Fitting a minibinder to a LytTR-type domain

How can a helix grip a surface of β-strands where aromatic and aliphatic side chains lie among charged ones? Covering the greasy groups is favorable, but taking water away from a charge is costly unless a partner replaces it. This is the problem posed to a 79-residue minibinder by an HTH LytTR-type domain-containing protein from Clostridia.

Target sequence: MKLIVNQDLQIPETEITIRCACMDSRLERLINQIRQYAFSLTGYQEDKEYQLPLDQIFFMDTVDGKTFLYLEKEVYTCRDTLTSLEERLSRTSFTRISKSCLVNTSFLKSVRPLYNHRLEAILQNGEKLIITRNYIEPLKEKLKGANL

Starting binder: NNERAKSNLKARMYRIIRRVKELAGMIKDPDLRRSIEAKLKEFTSLANRDGADAAEFEKILMELMELLAFAERQIEREQ

Here is the predicted structure of the unmutated complex.
């Protein structure tokens, strides 16, 4: 793999160009991570607004109609629905793992089976999340070529 | 700071609440499932109260951790 970096003070915004003969799953995962770096979400904590880099968010869930964004150690509320977030983040490392949870697969440490057609995801910060039956195959597709 | 410490306690409570809710949905015994869900609803209500101090949150967190351990043991028994 060859990396070329050109600085040009006249360009109006940073460009990332990927030239490849074949789009494989490892390259797709790199592209998804690049998209996460470029995005942020608005989160709220104690009536204060924060811009949260997407690549710092470990997972998101919905509890009693409220959406929460989980960073390594901190949590924020979010005014978007989980469905809206899933759609907006479809070309990132985020994927749905249950009716109530989106996970950032960039932070996935390991997965183990549970009974009743479920898996348990363990994240890099030690967080444990349940992957329900209908979301196992989509998660496997997202993880193609990952070193897990 | 005290605001971040309180926010971190809330974060831990919400994560435990979500995990207990998920485990309760896997419990086969309907009476135990309903008992866990009722306690979870009570603790969720307390966790959402404005004006609670850190000591109150720590007490709620301890109760939630005990409920989580109970739910995990029940899942293991039912396997």
């Amino acid at each position: 793999m060859k990396l070329i970096v050109n600085q040009d003070l006249q360009i109006p915004e940073t460009e990332i160009t990927i030239r490849c003969a074949c789009m494989d799953s490892r390259l797709e995962r790199l592209i998804n991570q690049i998209r996460q770096y470029a995005f942020s979400l608005t989160g709220y904590q104690e009536d204060k607004e924060y811009q949260l880099p997407l690549d710092q968010i470990f997972f998101m869930d919905t509890v009693d109609g409220k959406t929460f964004l989980y960073l390594e150690k901190e949590v924020y509320t979010c005014r978007d629905t989980l469905t809206s977030l899933e759609e907006r983040l479809s070309r990132t490392s985020f994927t749905r793992i249950s009716k109530s949870c989106l996970v950032n697969t960039s932070f996935l440490k390991s997965v183990r089976p549970l009974y009743n057609h479920r898996l348990e995801a363990i994240l890099q910060n030690g967080e444990k999340l349940i992957i329900t039956r209908n979301y196992i195959e989509p998660l496997k597709e997202k993880l193609k070529g990952a070193n897990l | 700071n005290n605001e971040r410490a309180k926010s971190n306690l809330k974060a831990r409570m919400y994560r435990i609440i979500r995990r207990v809710k998920e485990l309760a949905g896997m419990i086969k015994d309907p009476d135990l499932r309903r008992s866990i869900e009722a306690k979870l609803k009570e603790f969720t209500s307390l966790a959402n109260r404005d004006g609670a101090d850190a000591a109150e949150f720590e007490k709620i967190l301890m109760e939630l951790m005990e409920l989580l351990a109970f739910a995990e043991r029940q899942i293991e028994r039912e396997q």

All structures and binding effects here are computed estimates that only experiments could confirm. At the start, binder helix 1 lies across the strands, with R4, R15, R18 and R19 forming salt bridges to target E74, E127, D61 and E120, respectively. Binder M26, K28, I75 and Q79 gather around target Y115. Each candidate makes substitutions in the working design, the best binder so far.

1. What is the predicted binding consequence of E3R+R15N+E22V? Decline. The candidate has no reliable bound arrangement. In helix 1, R15 normally rests on target F59 and Y70 and pairs with E127, while E22 meets target I130 and E3 only grazes target E46. Short, neutral asparagine probably cannot do the arginine's job, although the three substitutions are not tested separately.

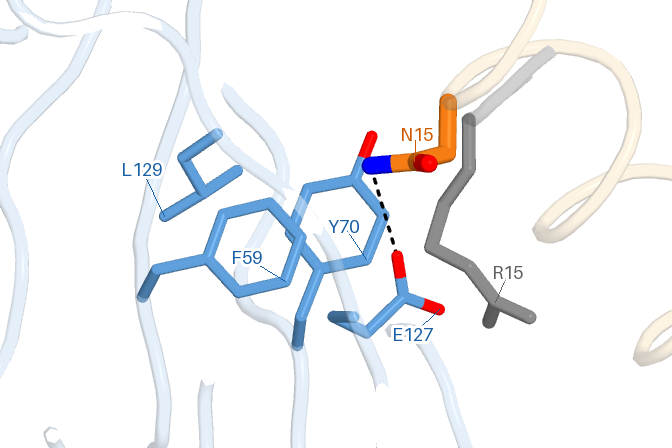
R15N near target F59, Y70 and E127, with the old side chain gray, the new one orange and target residues blue. Dashes in these pictures mark polar contacts in a single prediction; the discussion ignores those that don't recur across predictions.

2. Is Y14W+R19Q likely to gain or lose affinity? It is predicted to lose affinity, and its placement is uncertain. Tryptophan may fit poorly where binder Y14 meets target F68, and glutamine cannot keep the salt bridge from binder R19 to target E120. Either could be responsible.

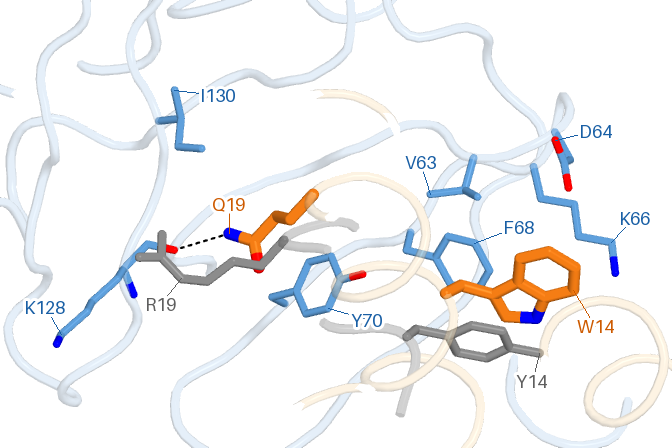
Y14W+R19Q beside target F68, Y70, K128 and I130.

3. Does S7Q+I75V improve recognition of the target? No, predicted recognition worsens, with no dependable model of the complex. In the working design, S7 hydrogen-bonds to target Q45, and I75 in helix 3 leans on target Y115. Changing the reach of these side chains may disturb either contact.

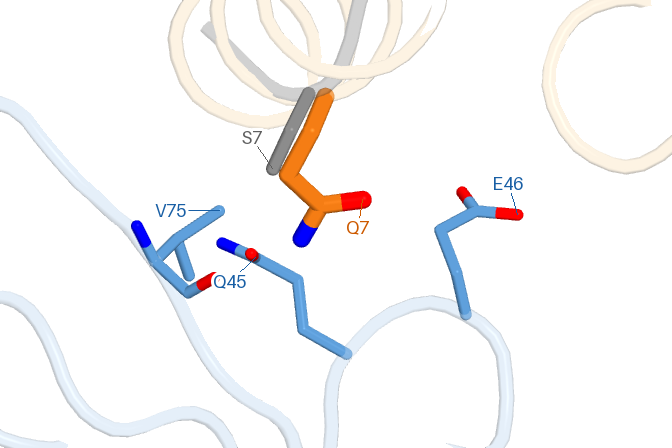
S7Q overlaid on the earlier pose, near target Q45, E46 and V75.

4. Is R18E likely to hurt the interaction? Yes, binding is expected to weaken, and no clear pose emerges. Binder R18 forms a salt bridge with target D61, so this single charge reversal probably turns attraction into repulsion.

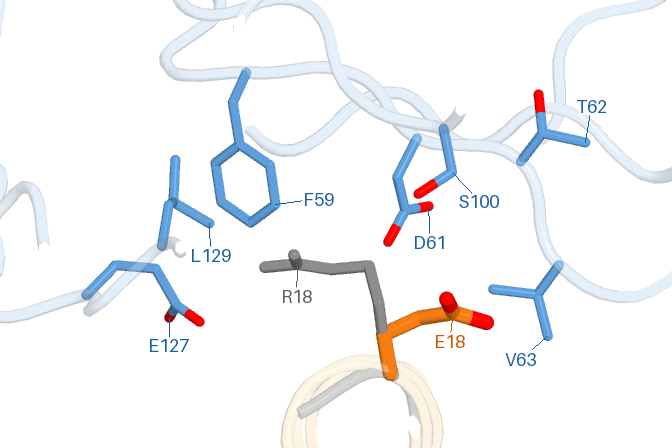
R18E overlaid on the earlier pose, near target F59, D61 and E127.

5. What is the verdict on R4M+N8L? Unfavorable, with weaker predicted binding and no settled placement. Methionine gives up the salt bridge from binder R4 to target E74, while leucine replaces a residue that just brushes target K73 and E74. This charged edge plausibly offers little to hydrophobic side chains.

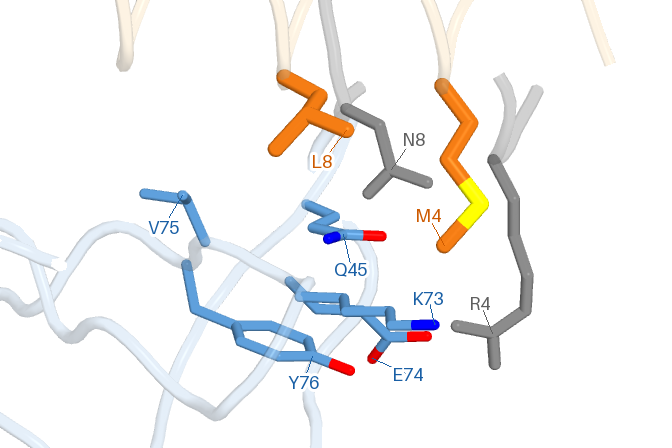
R4M+N8L beside target K73, E74 and V75.

6. What effect is K10E+K21R predicted to have on binding? Essentially none, so the starting binder remains the working design. The new R21 pairs with target D64, where lysine had no steady partner, but binder E10 sits near the like charge of target E46. Some packing by binder R15 and I75 also disappears, so gains and losses may cancel.

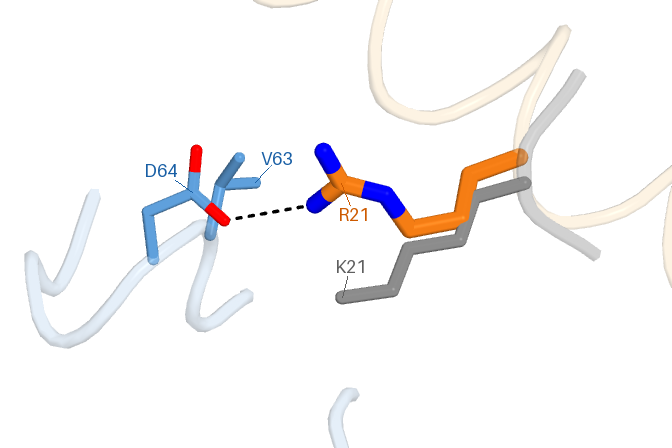
K21R beside target V63 and D64.

7. Should R15F gain or lose affinity? It is predicted to gain, and it becomes the working design. Phenylalanine gives up the salt bridge to target E127 but still touches F59, Y70 and E127, adding K73 and V75. A ring apparently suits this partly aromatic patch. The pose also shifts: binder K10 now pairs with target E46, while binder R18 loses its bridge to target D61 and reaches F59.

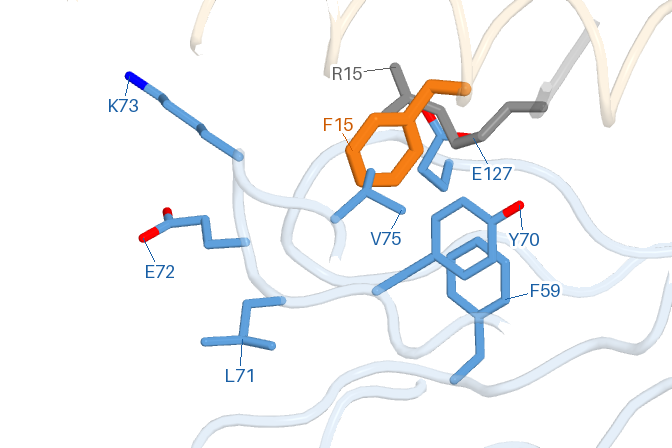
R15F among target F59, Y70, K73, V75 and E127.

8. Does E22D+Q79N confer better recognition? Yes, predicted recognition improves greatly, and both substitutions are carried forward. Each shortens a side chain by one methylene. Binder D22 keeps contact with target I130 but drops glutamate's hydrogen bond to that residue's backbone and its contact with target L129. The binder's terminal N79 still meets target Y115, which regains binder I75 and loses a hydrogen bond to binder M26. These contacts do not explain so large a gain.

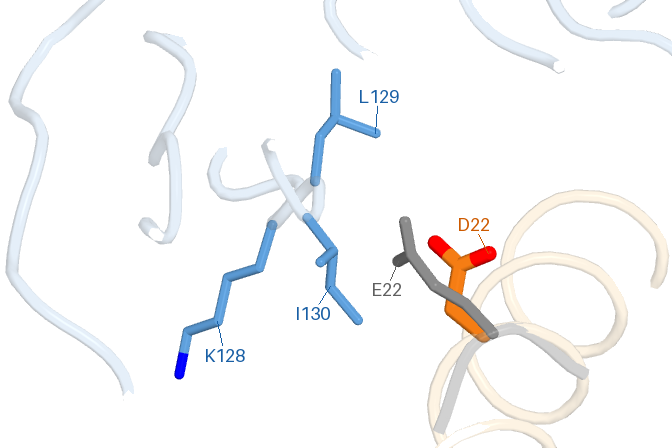
E22D beside target K128, L129 and I130.

9. Would R19Q+K21E harm the interaction? Yes, severely in the prediction, which finds no trustworthy pose. In the working design, R19 and K21 form salt bridges with target E120 and D64. The candidate removes both positive charges and probably places an acid near target D64.

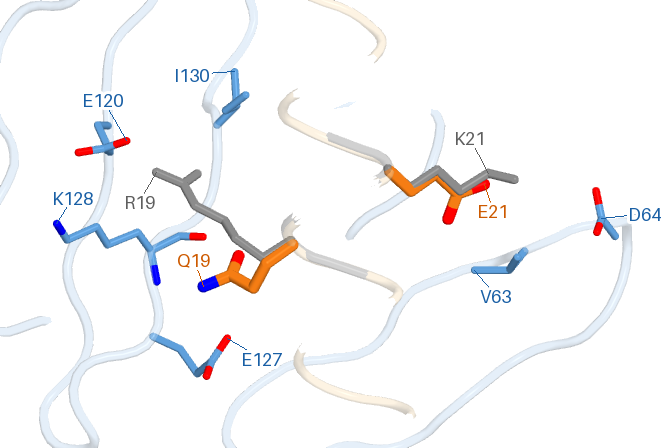
R19Q+K21E overlaid on the earlier pose, near target D64, E120 and K128.

10. How does R18F fare? Very unfavorably, with much weaker predicted binding and an unresolved placement. Binder R18 now lies against target F59, D61 and Y70, pairs with E127 and hydrogen-bonds to the K128 backbone. A phenyl ring could supply packing but neither polar interaction, which probably accounts for the loss.

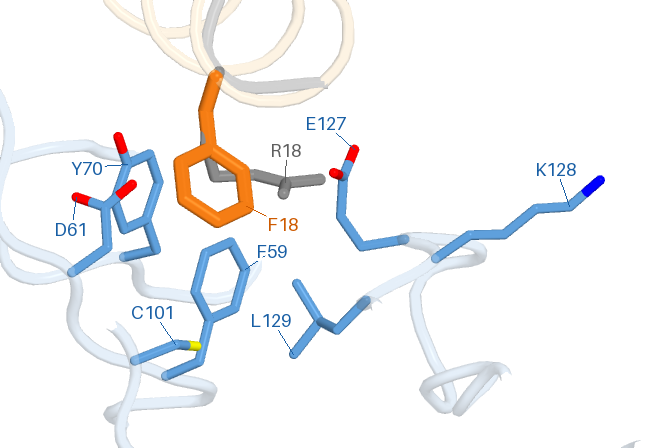
R18F overlaid on the earlier pose, near target F59, D61, Y70 and E127.

11. Which word describes the predicted binding effect of D50Y+N79L? Decline. Binder loop position 50 has no steady target contact before or after, and position 79 touches target Y115 either way. Binder R19 moves near the like charge of target K128, but binder M26 regains a hydrogen bond, so the contacts give no clear cause.

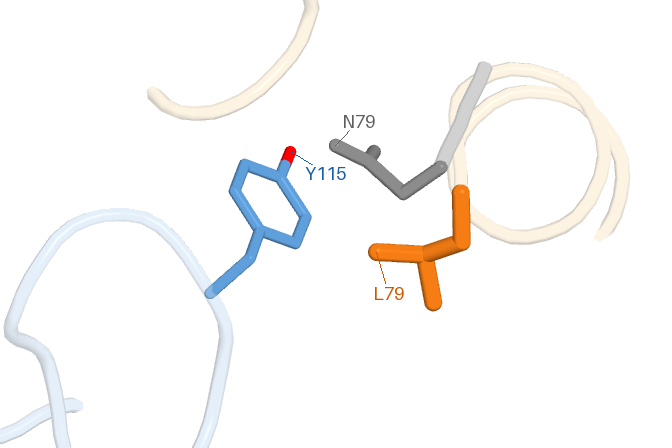
N79L beside target Y115.

12. Is affinity likely to rise or fall with S7Q+N48M? It is predicted to rise, and the pair joins the working design. Binder Q7 trades serine's hydrogen bond to target Q45 for packing there and a hydrogen bond to E46. In helix 2, M48 reaches target K66 and F68, where asparagine had no lasting contact. Binder K21 also gains polar links to target D61, T62 and S100. The broader interface may help, but neither substitution can take sole credit.

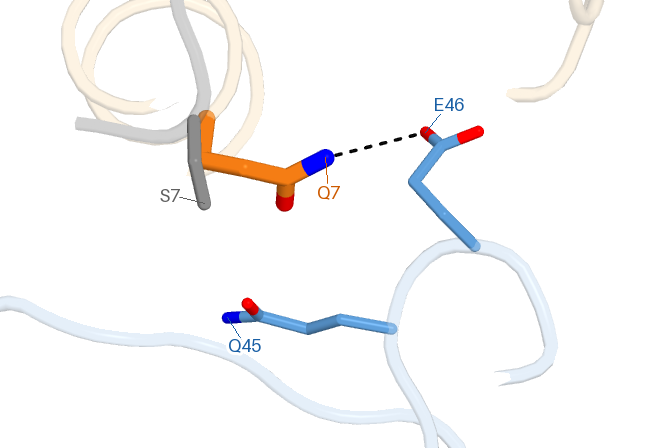
S7Q beside target Q45 and E46.

13. Does Y14V+K21D improve recognition? No, predicted recognition is far worse, and the pose shifts. Binder Y14 covers target F68 and V75, while binder K21 engages target D61, T62 and S100. Neither replacement holds a steady contact. Valine is probably too small, and aspartate is both short and of the same charge as target D61.

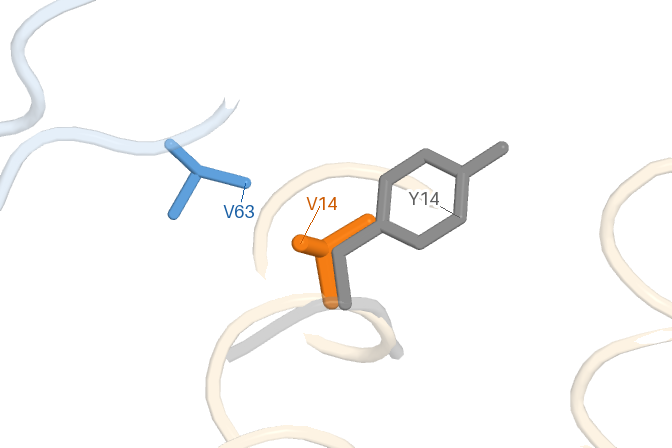
Y14V near target V63, with the old binder overlaid on the new pose.

14. Is R18N+M26I likely to damage the interaction? Yes, a large loss is predicted, with no convincing complex. Asparagine lacks the reach and charge with which binder R18 engages target E127. Branched isoleucine may also fit poorly where flexible binder M26 nestles among target L114, Y115, R118 and I130.

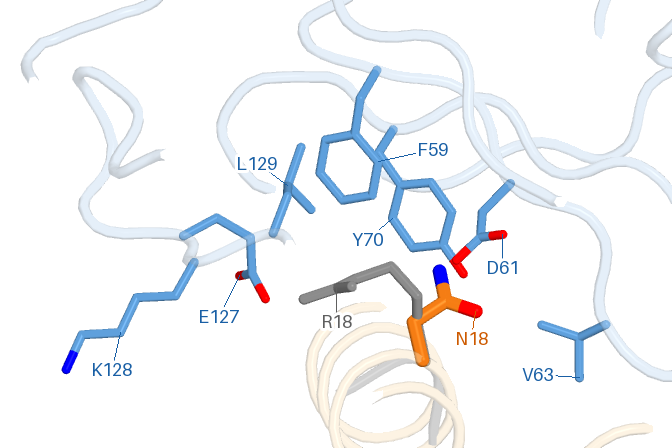
R18N overlaid on the earlier pose, near target D61, E127 and K128.

15. What is the verdict on R18F+I75A? Strongly unfavorable, with much weaker predicted binding and no reliable pose. Alanine trims the helix 3 side chain that touches target Y115. However, R18F alone causes a large loss in candidate 10, so the missing arginine may be explanation enough.

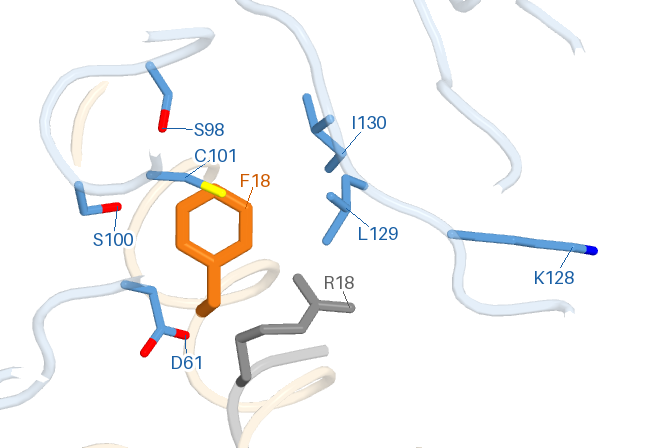
R18F near target D61, S100, K128 and L129.

16. What does A11D+K28E+T44L bring to predicted binding? Improvement, and all three are kept. Binder D11 retains alanine's contacts with target E74 and V75 and adds a hydrogen bond to the V75 backbone. In helix 2, L44 settles against target V63 and D64, which threonine only skims. Binder loop position 28 hardly meets target N116 in either form. The new hydrogen bond and packing are plausible contributors, as is a restored bridge from binder R18 to target D61.

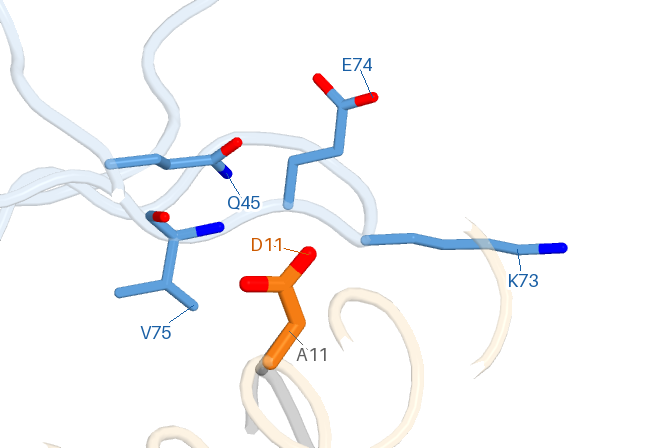
A11D beside target K73, E74 and V75.

17. Should D22E+K41N gain or lose affinity? It is predicted to lose a great deal, and its placement is uncertain. Binder D22 touches target I130 close to the acidic D61, so a longer acid might increase repulsion. Asparagine may also forfeit the contact between helix 2 residue K41 and target D64. The two effects cannot be separated.

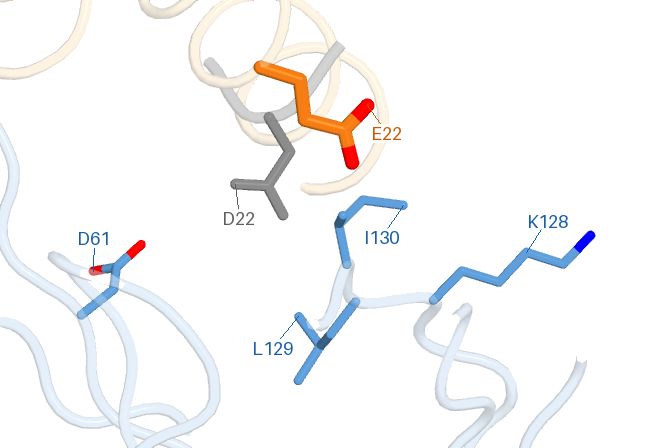
D22E near target D61, K128 and I130.

18. Does F15R+R19Q improve recognition? No, predicted recognition is about the same, and the working design stands. Binder R15 loses the ring's contact with target F59 but pairs with E127 and hydrogen-bonds to the backbone from L71 to E74. This may offset the bridge to target E120 that binder Q19 gives up.

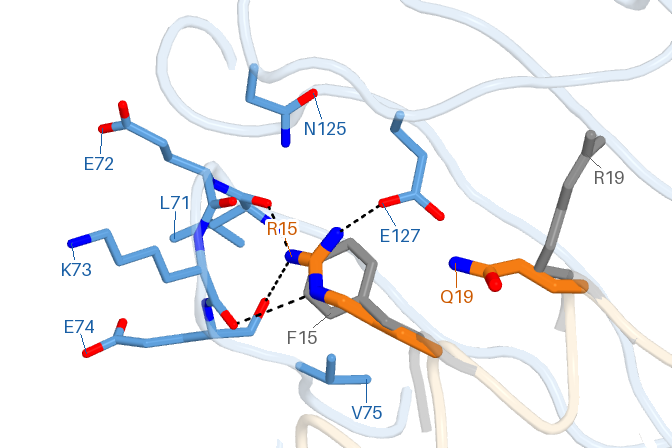
F15R+R19Q beside target L71 through V75 and E127.

19. Would D22P hurt the interaction? Yes, predicted binding falls sharply, and no clear pose remains. Binder D22 rests on target I130 from within helix 1. Proline removes a like charge near target D61, but it lacks a backbone NH and probably distorts the main binding helix.

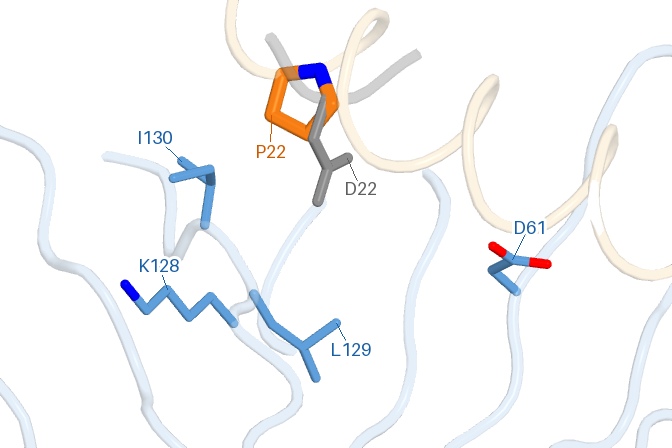
D22P overlaid on the earlier pose, near target D61 and I130.

The best design is candidate 16, which carries S7Q+A11D+R15F+E22D+K28E+T44L+N48M+Q79N relative to the start. It is predicted to bind far better than the starting binder, through a confidently modelled interface.

Final binder: NNERAKQNLKDRMYFIIRRVKDLAGMIEDPDLRRSIEAKLKEFLSLAMRDGADAAEFEKILMELMELLAFAERQIEREN

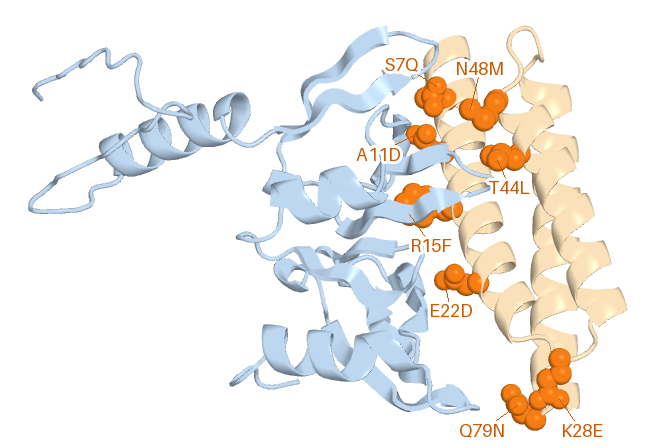
The final complex, with the target pale blue, the binder pale orange and side chains that differ from the start as orange spheres.

The predictions favor an interface carried by binder helix 1. The clearest preference is arginine at 18, whose long chain lies on target F59 and Y70 while its charge pairs with D61 and E127. Phenylalanine suits binder position 15, although arginine does about as well there alongside Q19, so the R19 bridge to target E120 is not always needed.

Evidence from combined substitutions favors tyrosine at binder position 14 over target F68, a positive residue at 21 near target D61 and D64, and aspartate at 11 and 22. It also supports hydrophobic side chains at binder positions 44 and 48, with glutamine at 7, methionine at 26 and asparagine at 79. The predictions discourage replacing binder R18, putting an acid at 21, shrinking Y14, making positions 4 and 8 both greasy, or placing proline at 22.